A nanobody against the phage integrase N-terminal SAM-like domain protein of Glaciecola sp. SC05

The target is the phage integrase N-terminal SAM-like domain-containing protein from Glaciecola sp. SC05; the sequence shown may be one domain of it.

Target sequence: MNDLISQVVTEIHYRGYSSNTKQSYTSHLIRMARFFGRPLDEVSCDELNTYFQHPSVRRLSYASIALQINSLAFLYKHGKRLAIPPSI

Starting nanobody: EVQLVESGGGLVQPGGSLRLSCTTSTSIFSDLDLGWYRQAPGKQRELVASISSKGTPDYADSMKGRFTISRDNARNTVFLEMNNLTTEDTAVYYCNAMEIDDDDDPDFYWGQGTQVTVSS

Folding the sequences together gives this model.
């Protein structure tokens, strides 16, 4: 968990993203990991799709869903050791 | 911070019933979406039932008709009534809460779990 988030923070810093983007992406990744009880690199694409179909998650705003998806996309795009779930 | 405490688990015979309770001390209970999940040995944790802050329940397809989720906002408690239990219902049952912050972003809280064992 912490090692994965540290890698994300380092990559955000390397790419010159804003402090607000760093806080937003890391916050969403931490919260989703809290839901699964496991590091996100151990969560399958099917499990992520099931999460976004959850009745409570489906009621979140489009902006909230987009931030969650963007933070996941960033994690998987720049985490070379992680599986890339194409269907998110 | 939301702290959740489950109770009501135990040993029951097939065909039996149990009622699980999950209590919290938070002042924001009525704003939370609540749910029950379970995890059997060697299996992934799965949704059993959820209930929105407005009281709308949802059930996993396999649980329909046997389980009932309800909430009592006055007592900061969410319940799961489980009827006609089988050995396949043996699992640790977890209470979950979803909080939505000022930016409409979710956060999640889990209880410690309560064991339900269905055995003859």
């Amino acid at each position: 968990m912490n090692d994965l988030i540290s890698q994300v923070v380092t990559e955000i810093h390397y790419r010159g993203y804003s402090s607000n983007t760093k806080q937003s992406y890391t916050s969403h990744l931490i919260r989703m990991a809290r839901f699964f009880g496991r590091p996100l690199d151990e969560v399958s694409c099917d499990e992520l799709n099931t999460y976004f179909q959850h009745p409570s998650v489906r009621r979140l705003s489009y902006a909230s869903i987009a931030l969650q998806i963007n933070s996941l996309a960033f994690l998987y795009k720049h985490g070379k050791r992680l599986a890339i779930p194409p269907s998110i | 911070e939301v702290q959740l405490v489950e109770s009501g688990g135990g040993l029951v015979q097939p065909g039996g019933s149990l009622r699980l309770s999950c209590t919290t001390s938070t002042s924001i209970f009525s704003d939370l979406d609540l749910g029950w999940y379970r995890q059997a040995p060697g299996k992934q944790r799965e949704l059993v039932a959820s209930i929105s802050s407005k009281g709308t329940p949802d059930y996993a397809d396999s649980m329909k008709g046997r389980f009932t989720i309800s909430r009592d906002n006055a007592r900061n408690t969410v319940f799961l009534e489980m009827n006609n239990l089988t050995t396949e219902d043996t699992a640790v049952y977890y209470c979950n809460a979803m909080e939505i912050d000022d930016d409409d972003d979710p956060d999640f809280y889990w209880g410690q779990g309560t064991q339900v064992t269905v055995s003859s």

The structures and binding effects described here are all computed predictions, and none has been measured.

The first candidate carries L32K+F108Y. Once this variant is adopted, the binder is predicted to hold the target much more loosely, so the starting design remains the running best. In that design the binder's L32, in CDR1, has no lasting contact with the target, while its F108, in CDR3, lies against the target's R31, F35 and Y51. With both replacements the model no longer settles on a placement. L32K swaps a greasy side chain for a charged one, probably the harsher change, but the pair cannot be separated here.

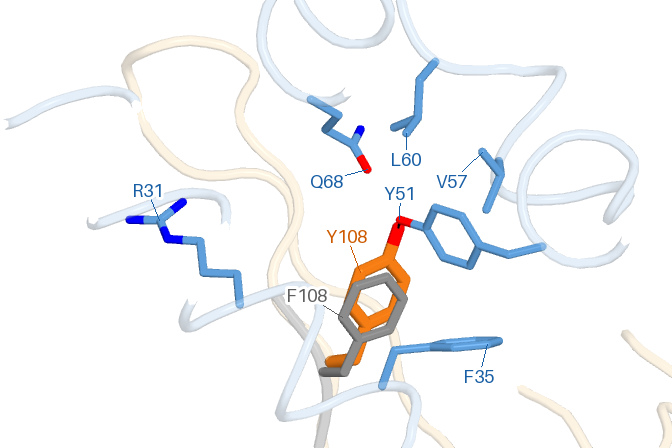
The F108Y replacement, with the old side chain in gray, the new one in orange and the target's R31, F35 and Y51 among the residues in blue. Only one of the repeated predictions is pictured each time, with dashes for its possible hydrogen bonds; the discussion ignores those that don't recur across predictions.

The next candidate is D107E+F108Y. Carrying it, the binder is, in relation to the running best, badly impaired in predicted binding, and nothing is carried forward. The binder's D107, in CDR3, packs against the target's R31 and forms a salt bridge with its R34. Glutamate keeps the negative charge but is longer, and it may not fit the same space. The modelled complex loses its definite arrangement, so the fate of either contact cannot be read.

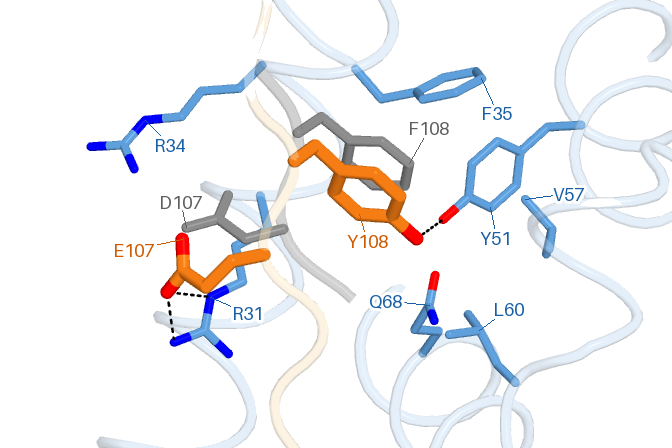
F108Y and D107E in close-up, near the target's R31, R34, F35 and Y51.

A four-part candidate follows: D33Q+S50D+D104S+F108V. One would expect this variant, compared with the running best, to bind the target far more weakly, and the starting design stays in place. The binder's D33, in CDR1, hydrogen-bonds to the target's S56 and pairs with the positive charge of R59. Its D104, in CDR3, packs on S61, and its backbone bonds to S64. S50, in CDR2, only grazes H54 and P55. No reliable placement survives. A likely contributor is the loss of charge at D33 and of the aromatic ring at F108, though four simultaneous changes leave the blame shared.

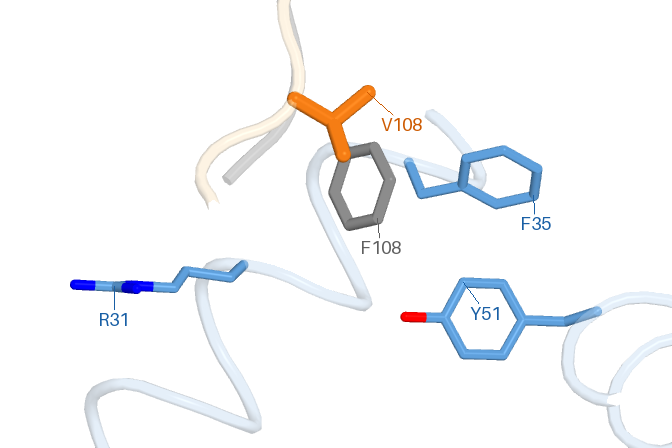
F108V laid onto the earlier design's pose, beside the target's R31, F35 and Y51.

Now S30R+I100V+D105N+F108Y. With these replacements the binder is expected to bind more tightly, and this candidate becomes the running best. R30, in CDR1, touches nothing steadily, just like the serine before it. In CDR3, V100 makes only slight contact with the target's L60, where I100 had packed. N105 keeps the packing on H28, the backbone hydrogen bond to R31 and the side-chain bond to S64, and adds a hydrogen bond to H28. Y108 gives up R31 but still packs on F35 and Y51, now with a hydrogen bond to Y51. The added polar contacts plausibly help, though no single replacement can be credited. F108Y, present in both earlier pairs, is evidently tolerated in this company.

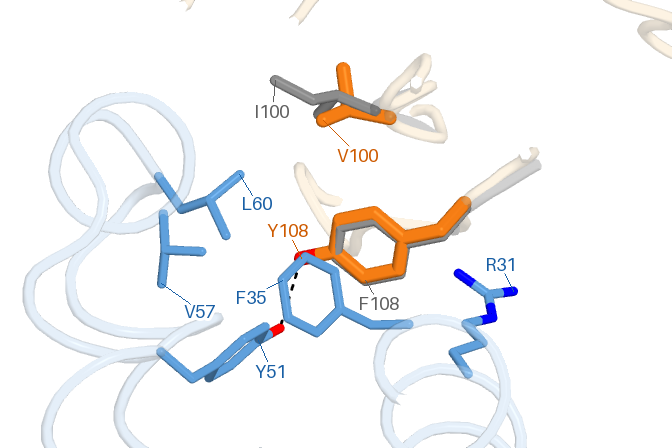
F108Y and I100V in close-up, with the target's R31, F35, Y51 and L60.

From that new base comes D31N+N105D+P106V+D107T. For the binder carrying these, the predicted association with the target is strongly disfavored relative to the running best, which is kept. The binder's D31 has no steady partner. N105D restores the starting residue. P106 packs on the target's L60 and Q68 while its backbone bonds to R31, and D107 packs on R31 and R34 and holds its salt bridge with R34. The model finds no dependable pose for the variant. Threonine cannot replace the charge of D107, which may be part of the cost.

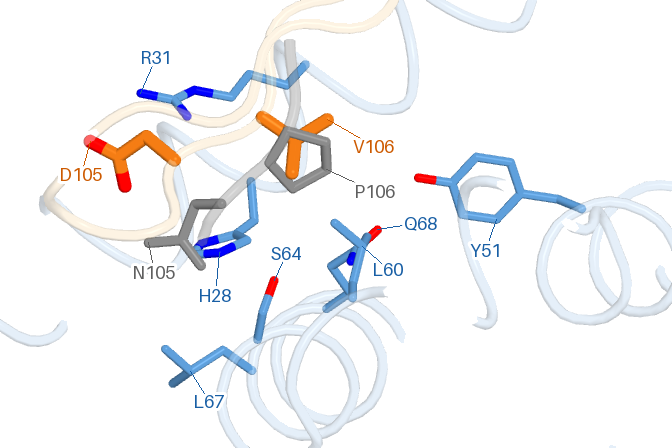
P106V and N105D laid onto the earlier design's pose, near the target's H28, R31, L60 and Q68.

F29K+D104N is a smaller step. Once it is adopted, the binder is predicted to bind the target much more loosely, and the running best stands. F29, in CDR1, does not touch the target steadily. D104 does a good deal: it packs on the target's L60 and S61, its side chain hydrogen-bonds to the backbone of S61, and its own backbone bonds to S64. Asparagine is close in size but uncharged, so the loss of charge may matter here; F29K could equally be responsible, since the model offers no clear arrangement to inspect.

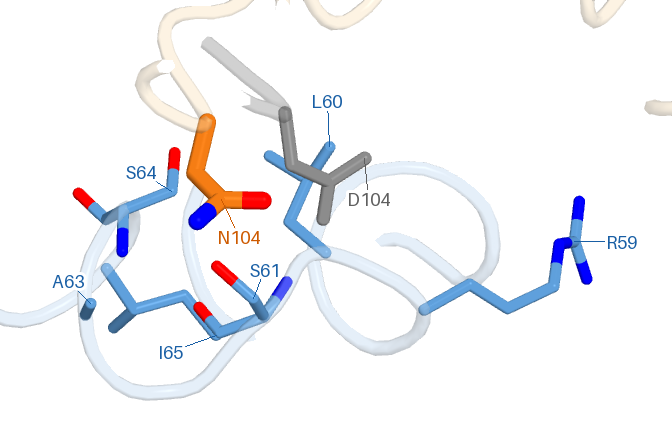
D104N laid onto the earlier design's pose, with the target's L60, S61 and S64 nearby.

The next candidate, D33S+Y108A, trims two contact residues. Carrying it, the binder is, in relation to the running best, severely impaired in predicted binding, and it is set aside. D33 had bonded to the target's S56 and paired with R59; Y108 had packed on F35 and Y51 and bonded to Y51. Serine has no charge to offer R59, and alanine has no ring to lay against F35 and Y51. Those two losses together are a reasonable explanation for a complex the model cannot place.

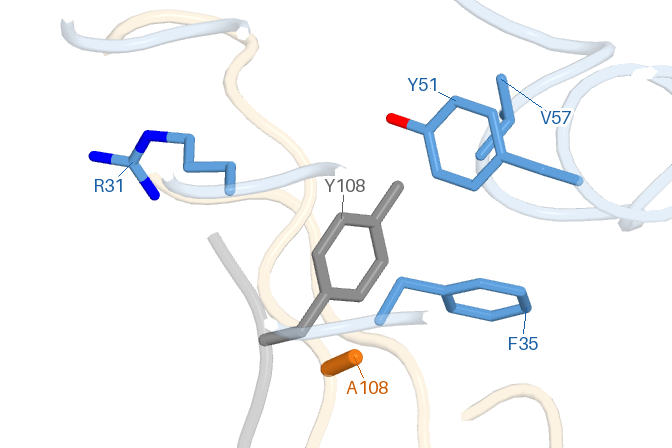
Y108A in close-up, beside the target's R31, F35 and Y51.

D33N+S50Y revisits the same aspartate. One would expect this variant, compared with the running best, to bind the target far more weakly, and the running best is unchanged. Asparagine resembles D33 in size but lacks the charge that pairs with the target's R59. At position 50, a small serine that skims P55 and S56 gives way to a bulky tyrosine, which may crowd the site. Either could unsettle the modelled interface, and the prediction does not say which.

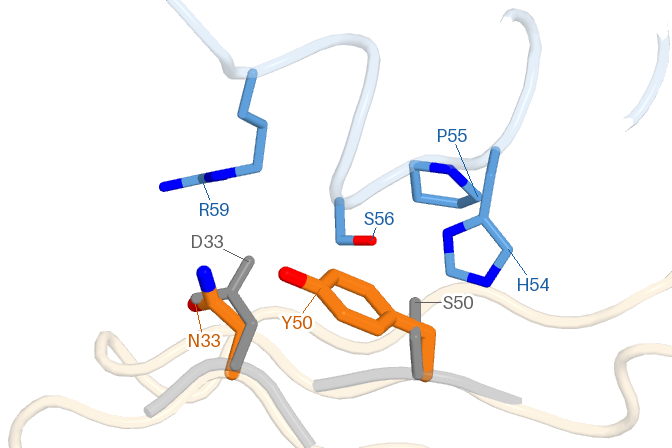
S50Y and D33N in close-up, with the target's H54, P55, S56 and R59.

Then comes F29S+D31F+D103N+D104N. With these four the binder is expected to bind much less tightly, so none is kept. F29 and D31 have no steady contact with the target, and D103 makes only fleeting contact with S61 and S64. D104 is the one established contact residue in the set, holding L60, S61 and S64. Two negative charges disappear from CDR3 in a binder that faces several target arginines, which may weaken the attraction. The pose is again too uncertain to trace individual contacts.

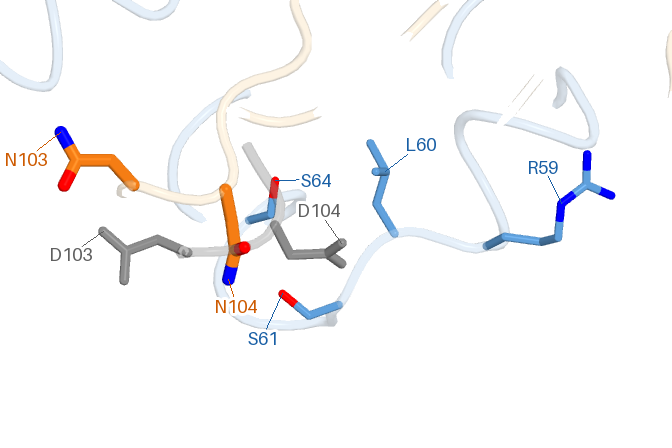
D104N and D103N laid onto the earlier design's pose, near the target's R59, L60, S61 and S64.

S50N+S52V+D104Y+N105M gives a pose that can be read. For the binder carrying it, the predicted association with the target is nevertheless strongly disfavored relative to the running best, which remains. There are gains: N50 packs on the target's H54 and bonds to S56, V52 packs on R59, and M105 packs on H28, R31 and Q68 while keeping its backbone bond to R31. Against them, Y104 loses every steady contact of D104, M105 lacks the bond to S64, and the binder's D101 loses its salt bridge with R31. The extra packing apparently does not repay the lost polar and charged contacts.

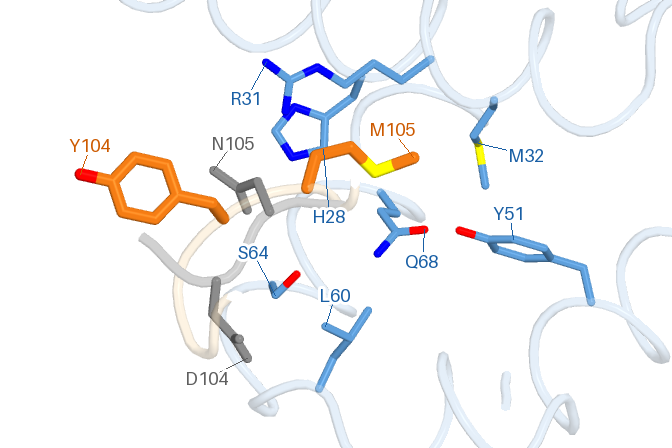
N105M and D104Y in close-up, with the target's H28, R31, L60, S64 and Q68.

P57K+D102E changes two residues away from the contacts. Once it is adopted, the binder is predicted to bind the target more tightly, and it becomes the running best. Neither P57, in CDR2, nor D102, in CDR3, touches the target steadily, and the same is true of K57 and E102. D102E preserves the negative charge, while P57K adds a positive one. The contacts do not explain the gain, nor how it divides between the two.

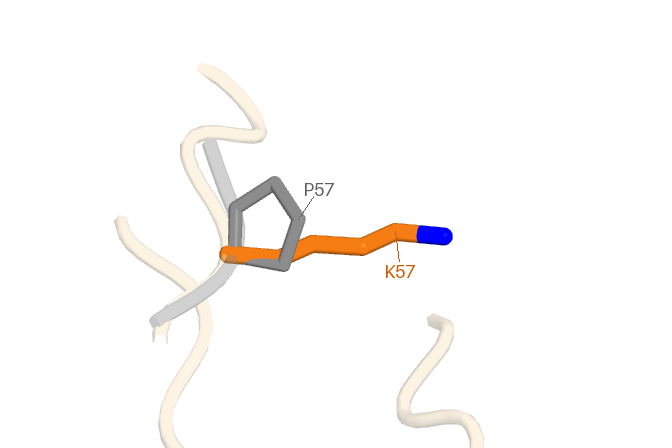
P57K in close-up, with no target residue near enough to be drawn.

The next candidate is D33T+S52T+D58P+D101A. Carrying it, the binder is, in relation to the running best, drastically impaired in predicted binding, and the running best holds. Three of the four positions are acids with charged partners: D33 and D58 both form salt bridges with the target's R59, and D101 forms one with R31. D58 also packs on P55, while S52 merely brushes R59. Removing three negative charges opposite arginines is a plausible reason for the model's failure to find a firm pose.

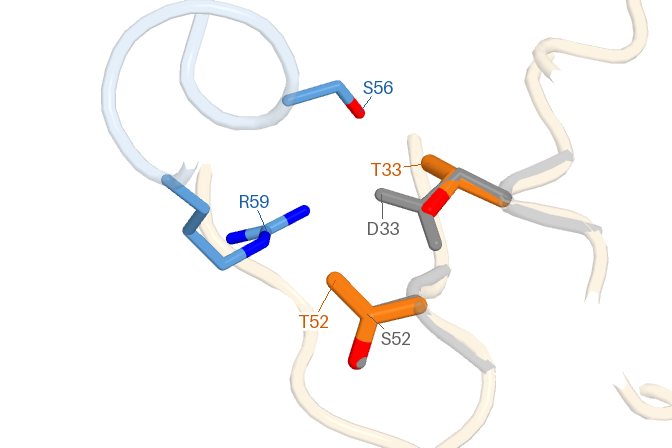
D33T and S52T laid onto the earlier design's pose, beside the target's S56 and R59.

L32K returns in L32K+T56I. One would expect this variant, compared with the running best, to bind the target far more weakly, and it is not carried forward. L32 has no steady target contact, and T56, in CDR2, meets R59 only marginally. So little contact is at stake that the size of the predicted loss is not explained by it, and the variant's own placement is too unsure to help.

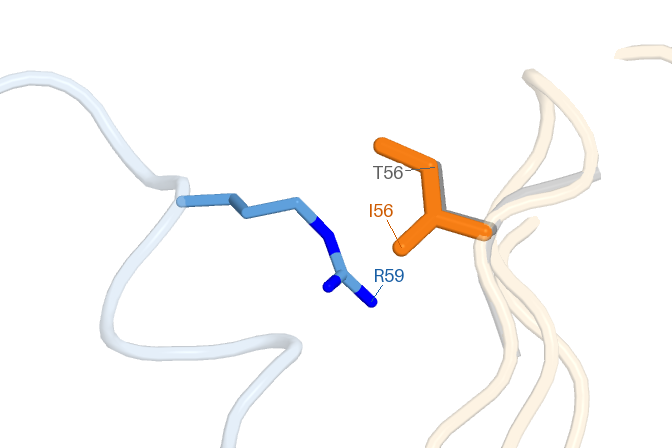
T56I laid onto the earlier design's pose, near the target's R59.

S50I+D58N keeps a readable interface. With it, the binder is still expected to bind much less tightly, and the running best stays. I50 now packs properly on the target's H54 and P55, where S50 had only light contacts. N58 still packs on P55, but the salt bridge with R59 is gone, and D107 no longer packs on R34. The missing charge at position 58 is a likely part of the cost, one that added greasy contact does not offset.

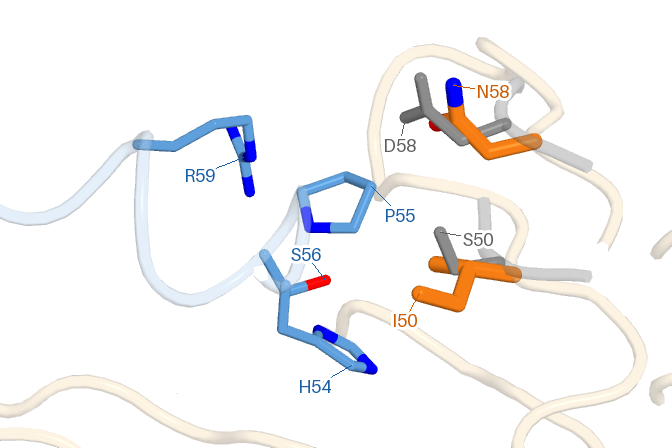
S50I and D58N in close-up, with the target's H54, P55, S56 and R59.

S50I appears again in S50I+S52Y+N105D+Y108L. For the binder carrying these, the predicted association with the target is heavily disfavored relative to the running best, which is retained. N105 had packed on H28 and bonded to S64, with its backbone bonded to R31; Y108 had packed on F35 and Y51 and bonded to Y51. Leucine is greasy but has neither the ring nor the hydroxyl of tyrosine, which may hurt. With the modelled pose unresolved, the other three replacements cannot be cleared.

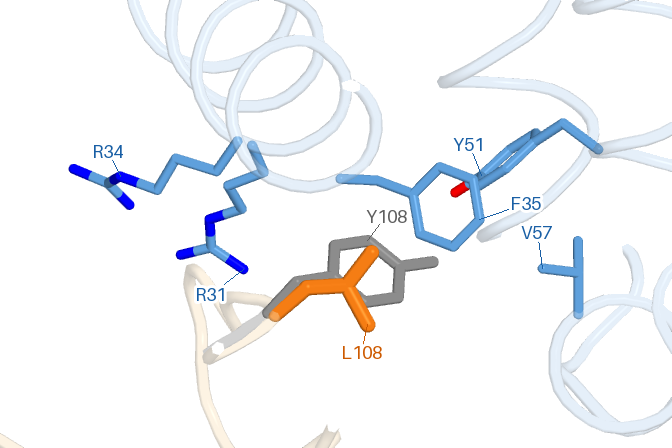
Y108L laid onto the earlier design's pose, near the target's R31, F35 and Y51.

D33E+M98L+D104P+Y108E alters four contact residues. Once it is adopted, the binder is predicted to bind the target much more loosely, and the running best survives. D33E keeps the charge but lengthens the side chain. M98, in CDR3, had packed on the target's S56 and L60. D104P removes the side chain that bonded to the backbone of S61, and Y108E puts a charge where a ring had packed on F35 and Y51. These last two are probably the most disruptive, though the model gives no settled complex in which to test that.

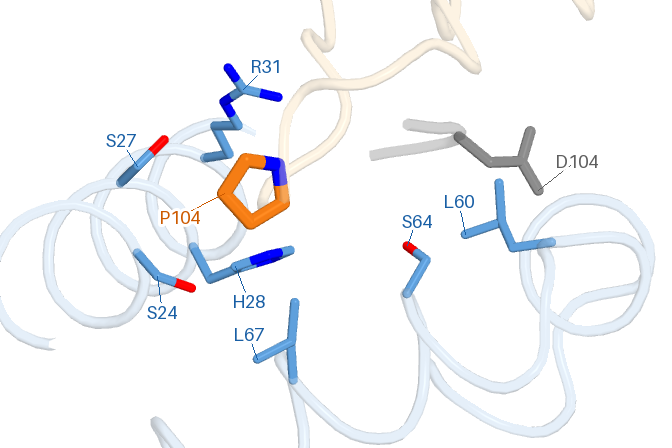
D104P laid onto the earlier design's pose, with the target's H28, R31, L60 and S64.

D104Q+D107S acts on two CDR3 acids. Carrying it, the binder is, in relation to the running best, greatly impaired in predicted binding, and neither replacement is kept. D104 had held L60, S61 and S64; D107 had packed on R31 and R34 and paired with R34. Glutamine and serine are both uncharged, and the loss of the salt bridge to R34 is a fair suspect. Once more, the model cannot dock the variant with any assurance.

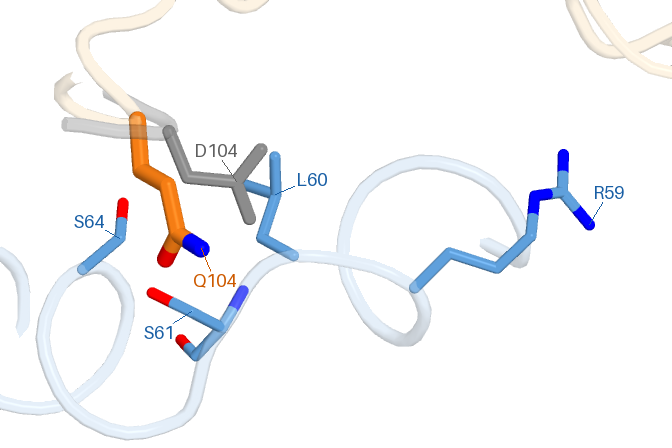
D104Q laid onto the earlier design's pose, beside the target's R59, L60, S61 and S64.

The overall best is therefore the candidate that added P57K+D102E to S30R+I100V+D105N+F108Y. It is predicted to bind far better than the starting design, with moderate confidence in its interface.

Final nanobody: EVQLVESGGGLVQPGGSLRLSCTTSTSIFRDLDLGWYRQAPGKQRELVASISSKGTKDYADSMKGRFTISRDNARNTVFLEMNNLTTEDTAVYYCNAMEVDEDDNPDYYWGQGTQVTVSS

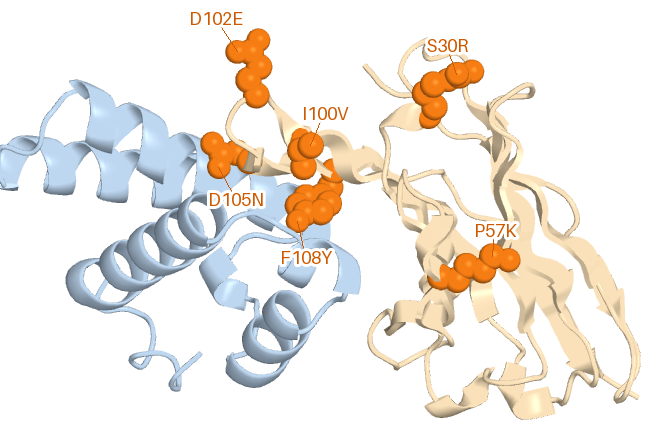
The whole final complex, with the target in pale blue, the binder in pale orange and the side chains that differ from the start as orange spheres.

What the predictions favor for this target is a binder rich in well-placed acids facing its arginines. Aspartate at binder positions 33 and 58 serves the target's R59, at 101 its R31, and at 107 its R34. Every replacement tried at these positions sits in a losing candidate, including the longer glutamate at 33 and 107, but always alongside other changes. Aspartate at 104, which reaches L60, S61 and S64, follows the same pattern: serine, asparagine, tyrosine, proline and glutamine all appear only in losing sets.

Position 108 favors an aromatic side chain against F35 and Y51. Tyrosine is in the best design and phenylalanine in the start, while valine, alanine, leucine and glutamate appear only in losers. Position 105 suits a small polar residue that can reach S64; asparagine is in the best design, though its separate benefit over aspartate is untested. P106 is worth keeping beside L60 and Q68, on the evidence of one mixed candidate. The framework residues Y37 and W110, which meet F35, were never varied and are best left alone.

The predictions advise against giving up charged contacts for greasy packing around positions 50, 52 and 105, and against L32K, which lost in both its pairings. Away from the contacts, P57K+D102E shows that a predicted gain can arise without a visible cause, so such positions deserve testing one at a time.